# Side-chain replacements in a nanobody against a glutaredoxin family protein

The target is a glutaredoxin family protein from Gammaproteobacteria.

Target sequence: MTRRVAKLYVTDDCSLCDIALDMLIRSKVMSGVVLTTVDVALDDDLFTTYGDLIPVLAYAGNTMNWPFTMTDIESFIAQSEKRS

Starting nanobody, numbered sequentially along the chain, as is the target: QVQLVESGGGLVQTGGSLRLSCAASGRTLDGWPTGWFRQAPGKEREFVSSIKGSGGRSFYANSVKGRFTISRDNAKNTVYLQMNSLKAEDTAVYYCAANPDPNIIIVYGYGPDYWGQGTQVTVSS

Predicted structure:
């Protein structure tokens, strides 16, 4: 893997998504990871898959649904890098 | 295609305030995630604050939360960093940085495609 990219599936006006973003921004394990957001409201398939689950963190082919903590983020990133 | 120019730096005493400006030319920053980084001598460049391209959601490093405020004025094509309750550890060169992709969240390391030249902030006791 030459590029480390994480996606957070969100919608506009999502307070839980804002909380999740703040946690990711403060997480040191995300250092060197490009964080992007994906607005699920703009894609019918994404909305069907994730619309009731957001915020959803995706990395290295794995997903983690809300709720999650700072510790959960650290474990998720570390495990995803081992399995990918 | 875009040039970022910081201003507003200077010498200030502990407890004082400064307002940094990042003026863009060549392209509008409307829709561009934009942020501030700083680098003290002998240290790595670190994230200070950023603002999303739309919606105005702002992010802050823990060391500045509650003291610094980032804001955007699209009419002036400028992003500001209001710095209050300044401390000696805030002494650094402050850099403005931006990326044209509205989905990028500007934090640690990779994110910005464009950087300003920096403005010096010195906080003395």
């Amino acid at each position: 893997m030459t590029r480390r990219v994480a996606k957070l599936y969100v919608t506009d006006d999502c307070s839980l998504c804002d909380i999740a973003l703040d946690m990711l921004i403060r997480s040191k394990v995300m250092s060197g990871v490009v964080l992007t957001t994906v607005d699920v409201a703009l894609d019918d398939d994404l909305f069907t898959t994730y619309g009731d689950l957001i915020p959803v963190l995706a990395y290295a082919g794995n997903t983690m649904n809300w709720p999650f903590t700072m510790t959960d983020i650290e474990s998720f990133i570390a495990q995803s890098e081992k399995r990918s | 295609q875009v040039q970022l120019v910081e201003s507003g730096g200077g010498l200030v005493q502990t407890g004082g305030s400064l307002r940094l400006s990042c003026a863009a030319s060549g392209r509008t920053l409307d829709g561009w995630p934009t942020g501030w980084f700083r680098q003290a001598p002998g240290k790595e460049r670190e994230f200070v604050s950023s603002i999303k391209g739309s919606g105005g959601r702002s992010f802050y490093a823990n060391s500045v939360k509650g003291r610094f405020t980032i804001s955007r004025d699209n009419a002036k094509n400028t992003v500001y960093l209001q710095m209050n309750s300044l401390k000696a550890e805030d002494t650094a060169v402050y850099y403005c940085a931006a990326n044209p992709d509205p989905n990028i969240i500007i934090v640690y390391g990779y994110g910005p495609d464009y950087w300003g030249q920096g403005t010096q902030v010195t906080v003395s006791s």

All structures and binding outcomes here are predictions, with no measured affinities behind them.

1. Problem: Does F59K, in the binder's CDR2, give stronger predicted binding than the template, our best design so far? Solution: No, predicted binding weakens. An aromatic ring gives way to a flexible, positively charged side chain. Neither the starting nanobody nor this mutant can be placed reliably on the target, so no contact explains the drop.

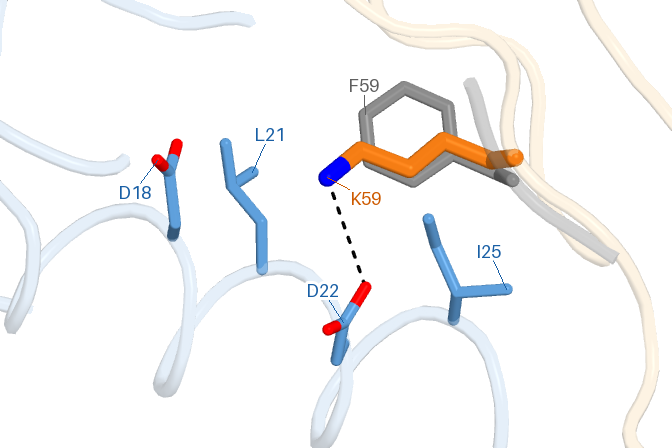
F59K near target D18, L21, D22 and I25, with the old side chain gray, the new one orange and target residues blue. In every panel, a dashed line is a polar contact in that particular model; only those that persist from model to model count as bonds in the text.

2. Problem: Is it true that I104N, in CDR3, would leave binding unaffected? Solution: No, binding is predicted to drop. The replacement trades a hydrophobic side chain for a polar amide, but with both poses uncertain, the cause stays open.

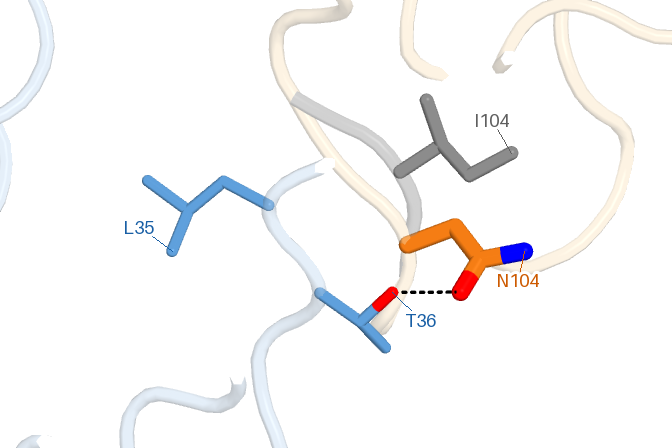
I104N beside target L35 and T36.

3. Problem: Is the nanobody a worse binder after Y108P, in CDR3? Solution: No, it is predicted to bind about the same. Proline removes the aromatic ring and restricts the backbone, yet the mutant still has no well-defined place on the target. The starting sequence remains the template.

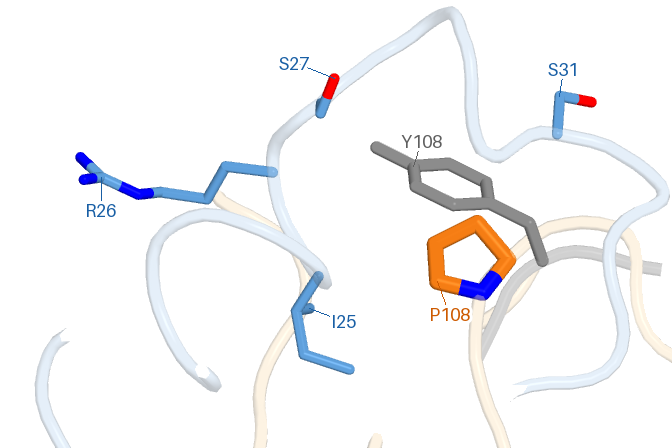
Y108P with target I25, R26, S27 and S31.

4. Problem: Is the interaction likely to be reinforced by Y110N, also in CDR3? Solution: Yes, the prediction is that it is reinforced. Where the tyrosine version had no reliable pose, this mutant settles into one. The N110 side chain hydrogen-bonds to the backbone of target S31 and G32, while its own backbone bonds to target R3. A short amide plausibly suits this exposed stretch of backbone better than a bulky ring does. Y110N becomes the template.

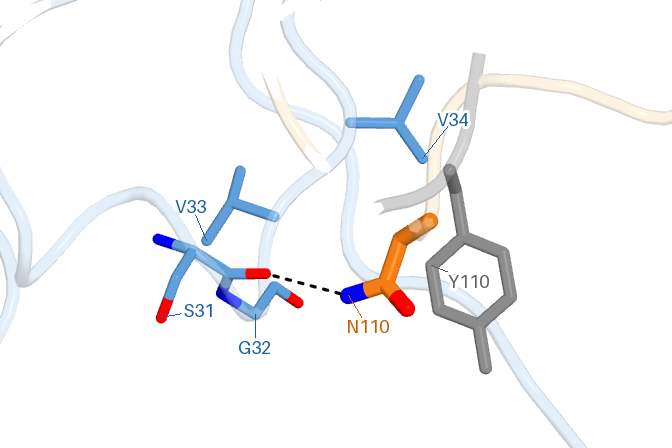
Y110N next to target S31, G32, V33 and V34.

5. Problem: For binding, is the CDR3 mutant N103T an upgrade or a downgrade? Solution: Neither; it is a predicted sideways move. Both N103 and T103 form a backbone-to-backbone hydrogen bond with target T37, on a strand. That bond uses no side-chain atoms, which may be why another small polar residue serves equally well. The template keeps N103.

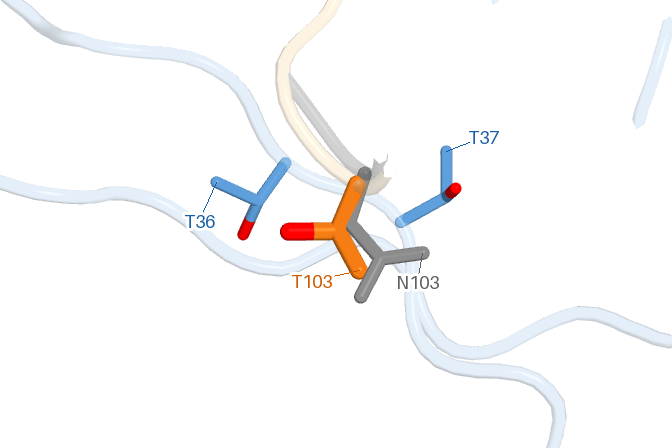
N103T alongside target T36 and T37.

6. Problem: Does Y108N bring about stronger binding than the template has? Solution: No, predicted binding roughly matches it. The binder's Y108 hydrogen-bonds to the backbone of target L24, I25 and S27 and rests against I25, M30 and S31. The shorter N108 bonds instead to the backbone of target M30, S31 and V33, and still touches S31. Elsewhere, binder Y60 and N62 lose their hydrogen bonds to target R26, and N110 loses its bond to target R3. Gains and losses appear to cancel, and the template stands.

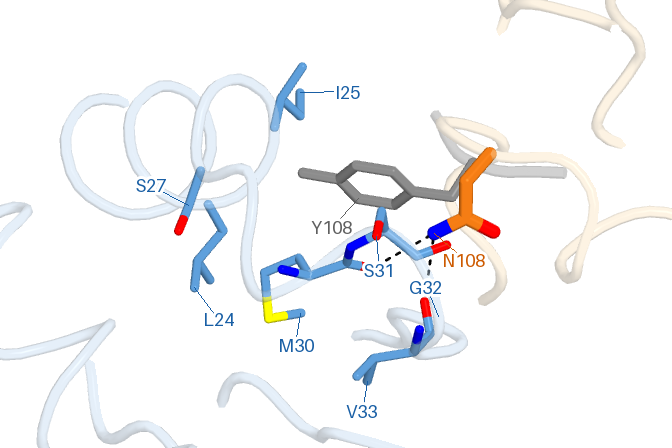
Y108N among target L24, I25, S27, M30, S31 and V33.

7. Problem: Would I104R leave binding unaffected? Solution: No, predicted binding falls sharply. The template's I104 sits against target V34, and with arginine the nanobody loses its defined pose. A long, charged side chain is probably a poor partner for that nonpolar strand residue.

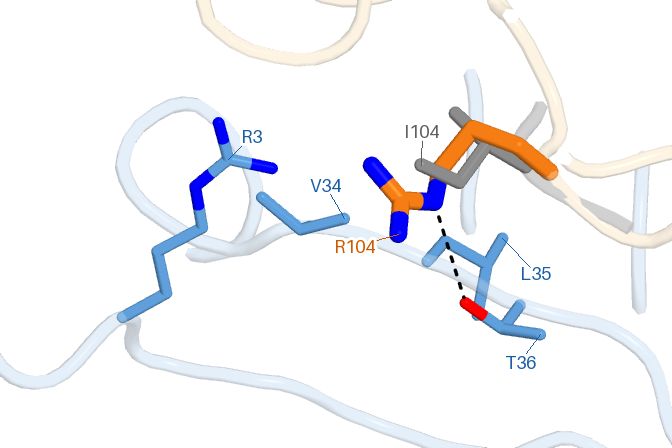
I104R near target R3, V34, L35 and T36.

8. Problem: Is the nanobody a worse binder after V107I, in CDR3? Solution: Yes, it is predicted to bind worse. The binder's V107 leans on I25 in the target's helix. Isoleucine is just as nonpolar and only a methylene larger, yet the pose becomes uncertain. The contacts do not explain why so modest a replacement hurts.

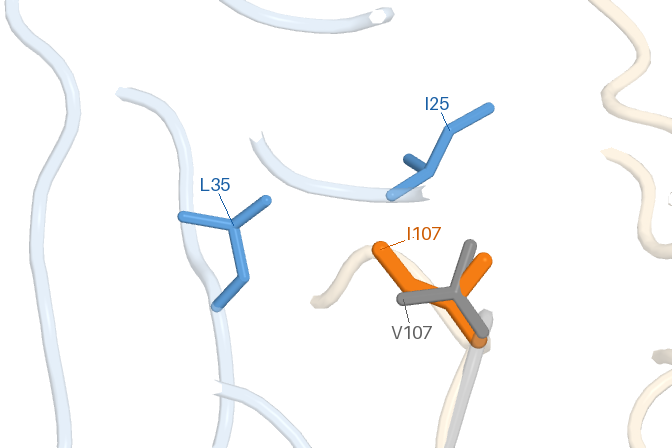
V107I with target I25 and L35.

9. Problem: Is the interaction likely to be reinforced by F59G+I104F+G111L? Solution: No, it is predicted to be badly undermined, and no dependable pose remains. In the template, F59 covers target L21 and I25, I104 meets target V34, and G111 in CDR3 just brushes target R3. Glycine strips away the ring at 59, while the other replacements add bulk to CDR3. Any of them could be responsible.

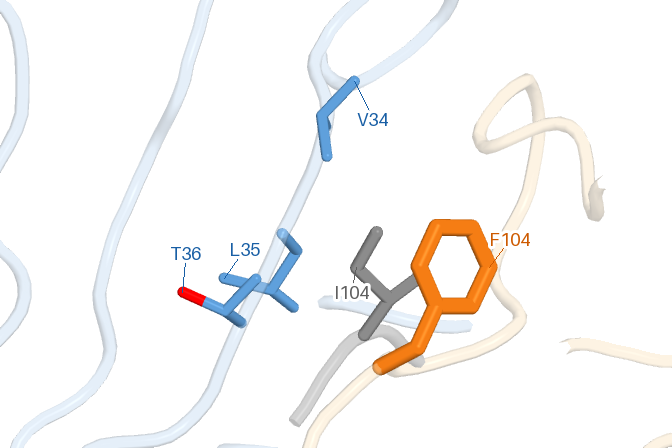
I104F beside target V34, L35 and T36.

10. Problem: Is the F59Y mutant an upgrade or a downgrade? Solution: A predicted downgrade. Tyrosine keeps the ring that lies against target L21 and I25, but adds a hydroxyl, and the mutant can no longer be placed with confidence. This hydrophobic face of the helix may offer the hydroxyl neither room nor a partner.

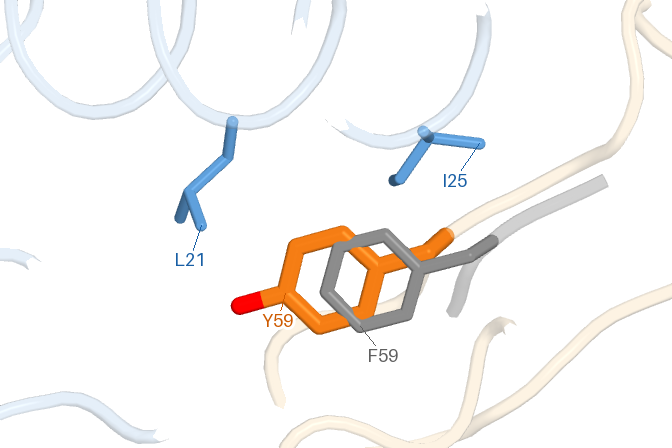
F59Y against target L21 and I25.

11. Problem: Does N103Y bring about stronger binding? Solution: No, predicted binding weakens. The pose that held the binder's N103 backbone against target T37 is no longer well supported. Since threonine was tolerated here, the large ring may be what disturbs the pairing, though no contact shows this directly.

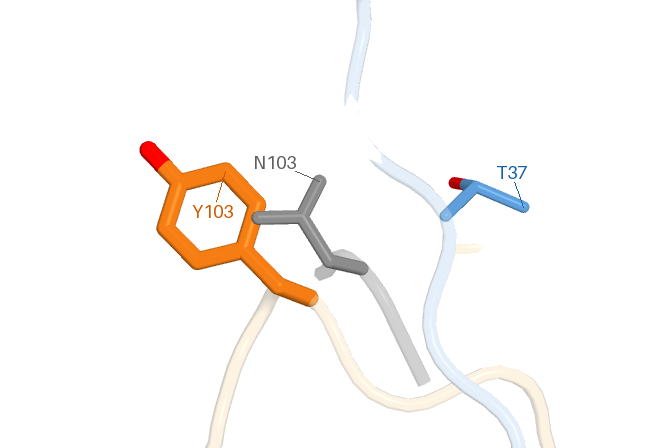
N103Y near target T37.

12. Problem: Is it true that R57Y+N103Y+N110H would leave binding unaffected? Solution: No, binding is expected to drop, and the pose becomes unreliable. The template's R57, in CDR2, forms a salt bridge with target D18, which neutral tyrosine cannot do. Histidine replaces the amide at 110 that bonds to the backbone of target S31 and G32. N103Y, at the pairing with target T37, already hurts alone, so the cost of the other replacements is unknown.

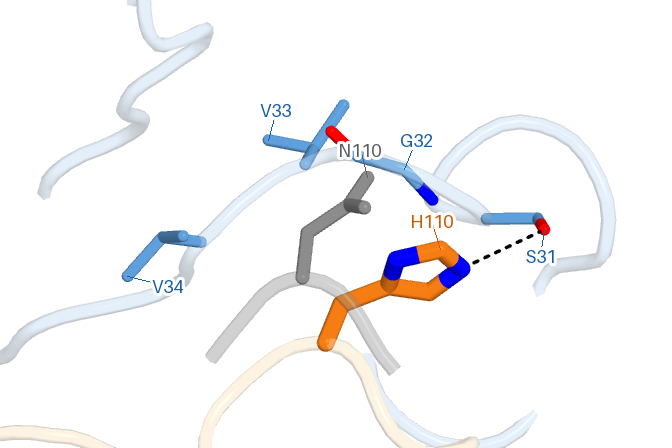
N110H next to target S31, G32, V33 and V34.

13. Problem: Is the nanobody a worse binder after V107I+G111Y+D113Y, all in CDR3? Solution: Yes, far worse in the prediction, with no settled pose. Besides altering the contact between V107 and target I25, this mutant puts large rings at two positions near target R3, one of them in place of D113, its salt-bridge partner. The drop exceeds that for V107I alone, suggesting that one or both tyrosines add to the harm.

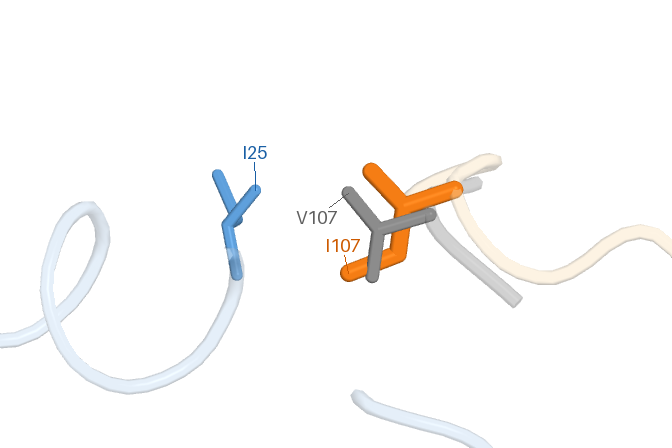
V107I facing target I25.

14. Problem: Is the interaction likely to be reinforced by I104W+I105T+Y108E? Solution: No, it is predicted to be severely undermined. The template's I105, in CDR3, pairs its backbone with target L35 and lays its side chain against L35 and T37; threonine offers less nonpolar surface for that job. Tryptophan adds bulk where I104 meets target V34, and glutamate cannot donate a hydrogen bond to the target backbone as Y108 can. The mutant has no clear pose, and these effects cannot be separated.

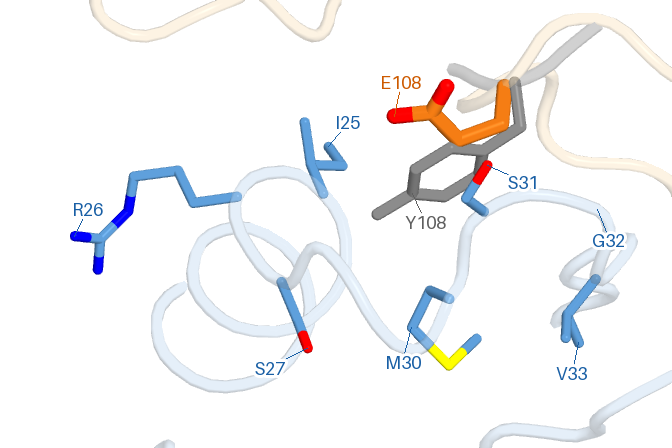
Y108E among target I25, R26, S27, M30, S31 and V33.

15. Problem: Is the CDR3 mutant N99L+V107L+Y108S an upgrade or a downgrade? Solution: A downgrade, by prediction. The binder's N99 only grazes target R3, whereas V107 and Y108 both contact target I25. Leucine reshapes the contact at 107, and serine is too short to reach as far as the tyrosine. The resulting pose is too uncertain to show which replacement matters.

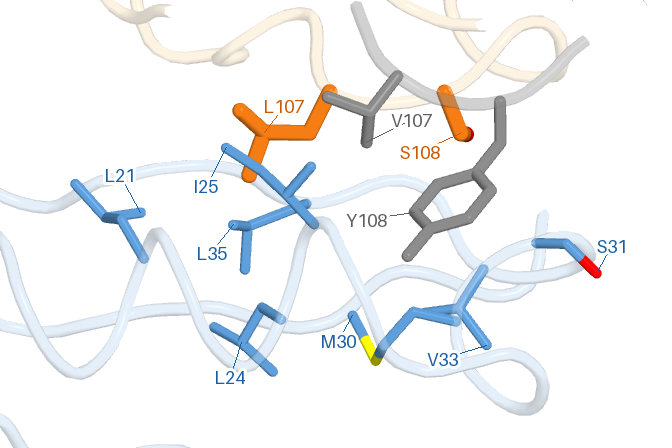
Y108S and V107L near target L21, L24, I25, M30, S31 and L35.

16. Problem: Does I104T+Y108V+G111E bring about stronger binding? Solution: No, predicted binding weakens greatly. Threonine makes the contact with target V34 more polar, and valine cannot reproduce Y108's side-chain hydrogen bonds to the target backbone. Glutamate at 111 could in principle pair with nearby target R3, but there is no trustworthy pose to support that, or to single out a culprit.

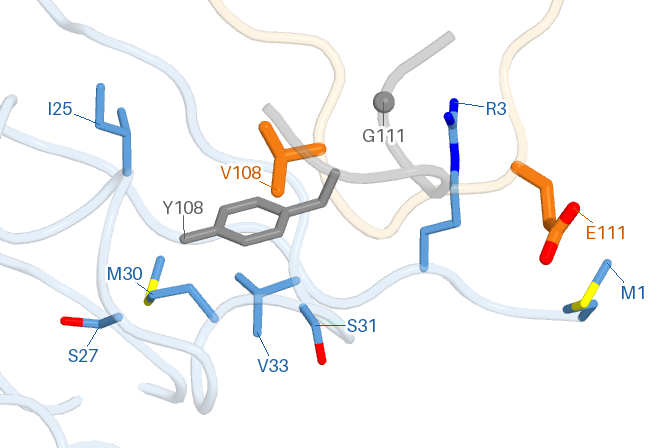
Y108V and G111E, overlaid on the template's pose, with target M1, R3, I25, M30, S31 and V33.

17. Problem: Would K52L+V107F+Y108N leave binding unaffected? Solution: No, predicted binding rises substantially. Where the binder's V107 touched only target I25, F107 reaches I25, M30 and L35, a hydrophobic patch spanning helix and strand. N108 again bonds to the backbone of target M30, S31 and V33. In CDR2, K52 had only a marginal contact with target T37, and L52 has no lasting one. Meanwhile, binder I104 shifts from target V34 to T36, and N110 gives up its bond to target S31. Y108N alone was neutral, so the ring at 107 is an appealing explanation, perhaps using room the tyrosine vacates. However, neither V107F nor K52L is tested alone, and the credit belongs to the set. All three enter the template.

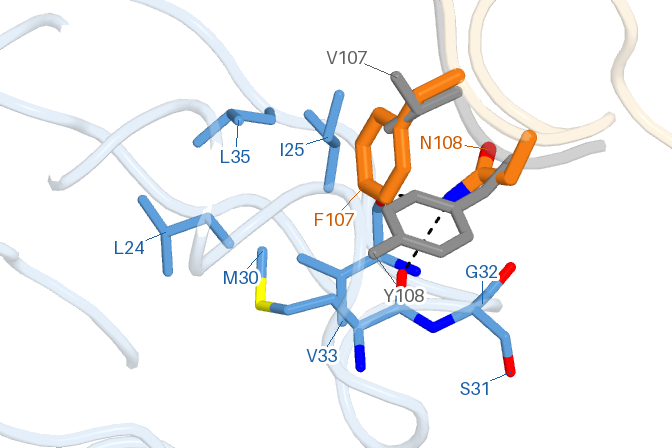
Y108N and V107F with target L24, I25, M30, S31, V33 and L35.

18. Problem: Is the nanobody a worse binder after R57S+F59P+N103E? Solution: Yes, it is predicted to bind worse than the new template. Binder S57 cannot keep the salt bridge to target D18, and P59 holds on to target I25 but loses L21. E103 preserves the backbone bond with target T37, and binder I105 gains a contact with target I25. The CDR2 losses are the likeliest cause, although the replacements are not tested separately.

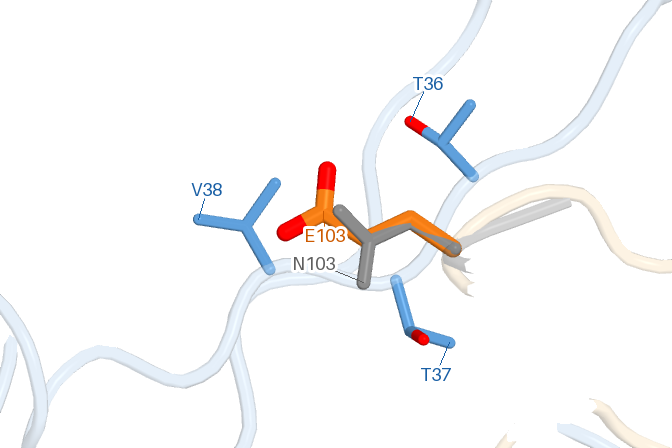
N103E alongside target T36, T37 and V38.

19. Problem: Is the interaction likely to be reinforced by F59L+I104L+I105L? Solution: No, the prediction is that it is undermined. Binder L59 touches target I25 but no longer L21, and L104 meets target V34 instead of T36. L105 keeps the backbone bond with target L35 and the contacts with L21, L35 and T37, adding T36. In the binder's framework, N62 now presses against target R26 and K65 forms a salt bridge with target D22. These additions are not enough, perhaps because leucine covers the helix less well than F59, though the replacements at 104 and 105 may also contribute.

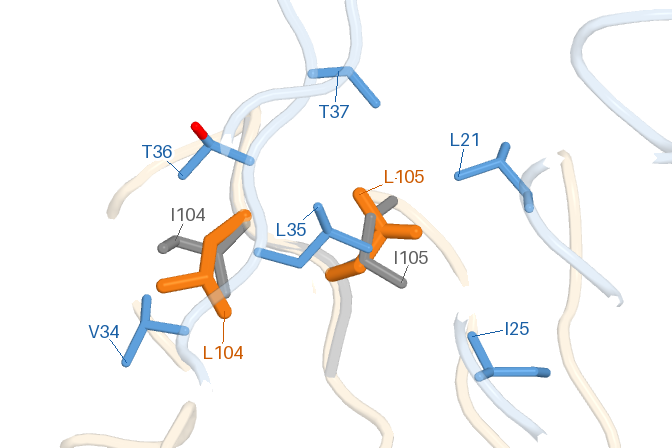
I105L and I104L with target L21, I25, V34, L35, T36 and T37.

The best design overall is mutant 17, which carries K52L+V107F+Y108N+Y110N. It is predicted to bind far better than the starting nanobody, with a confidently modelled interface.

Final sequence: QVQLVESGGGLVQTGGSLRLSCAASGRTLDGWPTGWFRQAPGKEREFVSSILGSGGRSFYANSVKGRFTISRDNAKNTVYLQMNSLKAEDTAVYYCAANPDPNIIIFNGNGPDYWGQGTQVTVSS

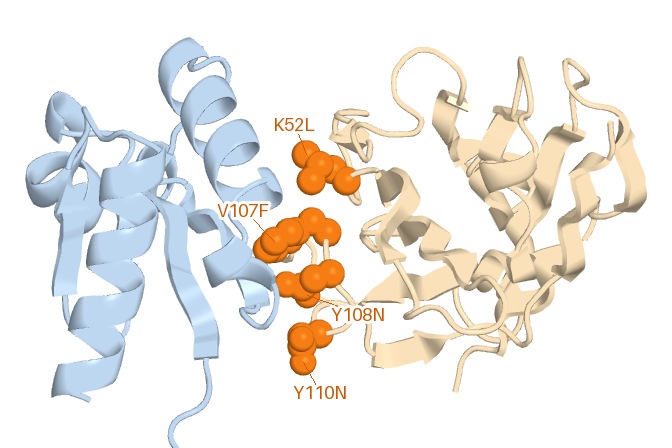
The whole final complex, with the target pale blue, the binder pale orange and side chains that differ from the start as orange spheres.

So what does this target want? The predictions favor nonpolar cover for target L21, I25, M30 and L35, supplied by phenylalanines at binder positions 59 and 107 and isoleucine at 105. Along the target's strand, they favor backbone pairing of binder 103 with T37 and of 105 with L35. Asparagine or threonine suits 103, and isoleucine is the best-supported choice at 104.

Around that core, they favor short amides at binder 108 and 110, with N108 bonding to the backbone of target M30, S31 and V33, and N110 resting against target G32. The best design also keeps R57 paired with target D18, while framework Y60 and N62 hydrogen-bond to target R26.

The predictions argue against lysine or tyrosine at binder 59, asparagine or arginine at 104, tyrosine at 103 or 110, and isoleucine at 107. Removing R57, shrinking F59 or adding bulk at 111 also looks unwise, though that evidence comes only from combined replacements. Even conservative swaps such as F59Y and V107I lower predicted binding, so shape appears to matter here as much as hydrophobicity.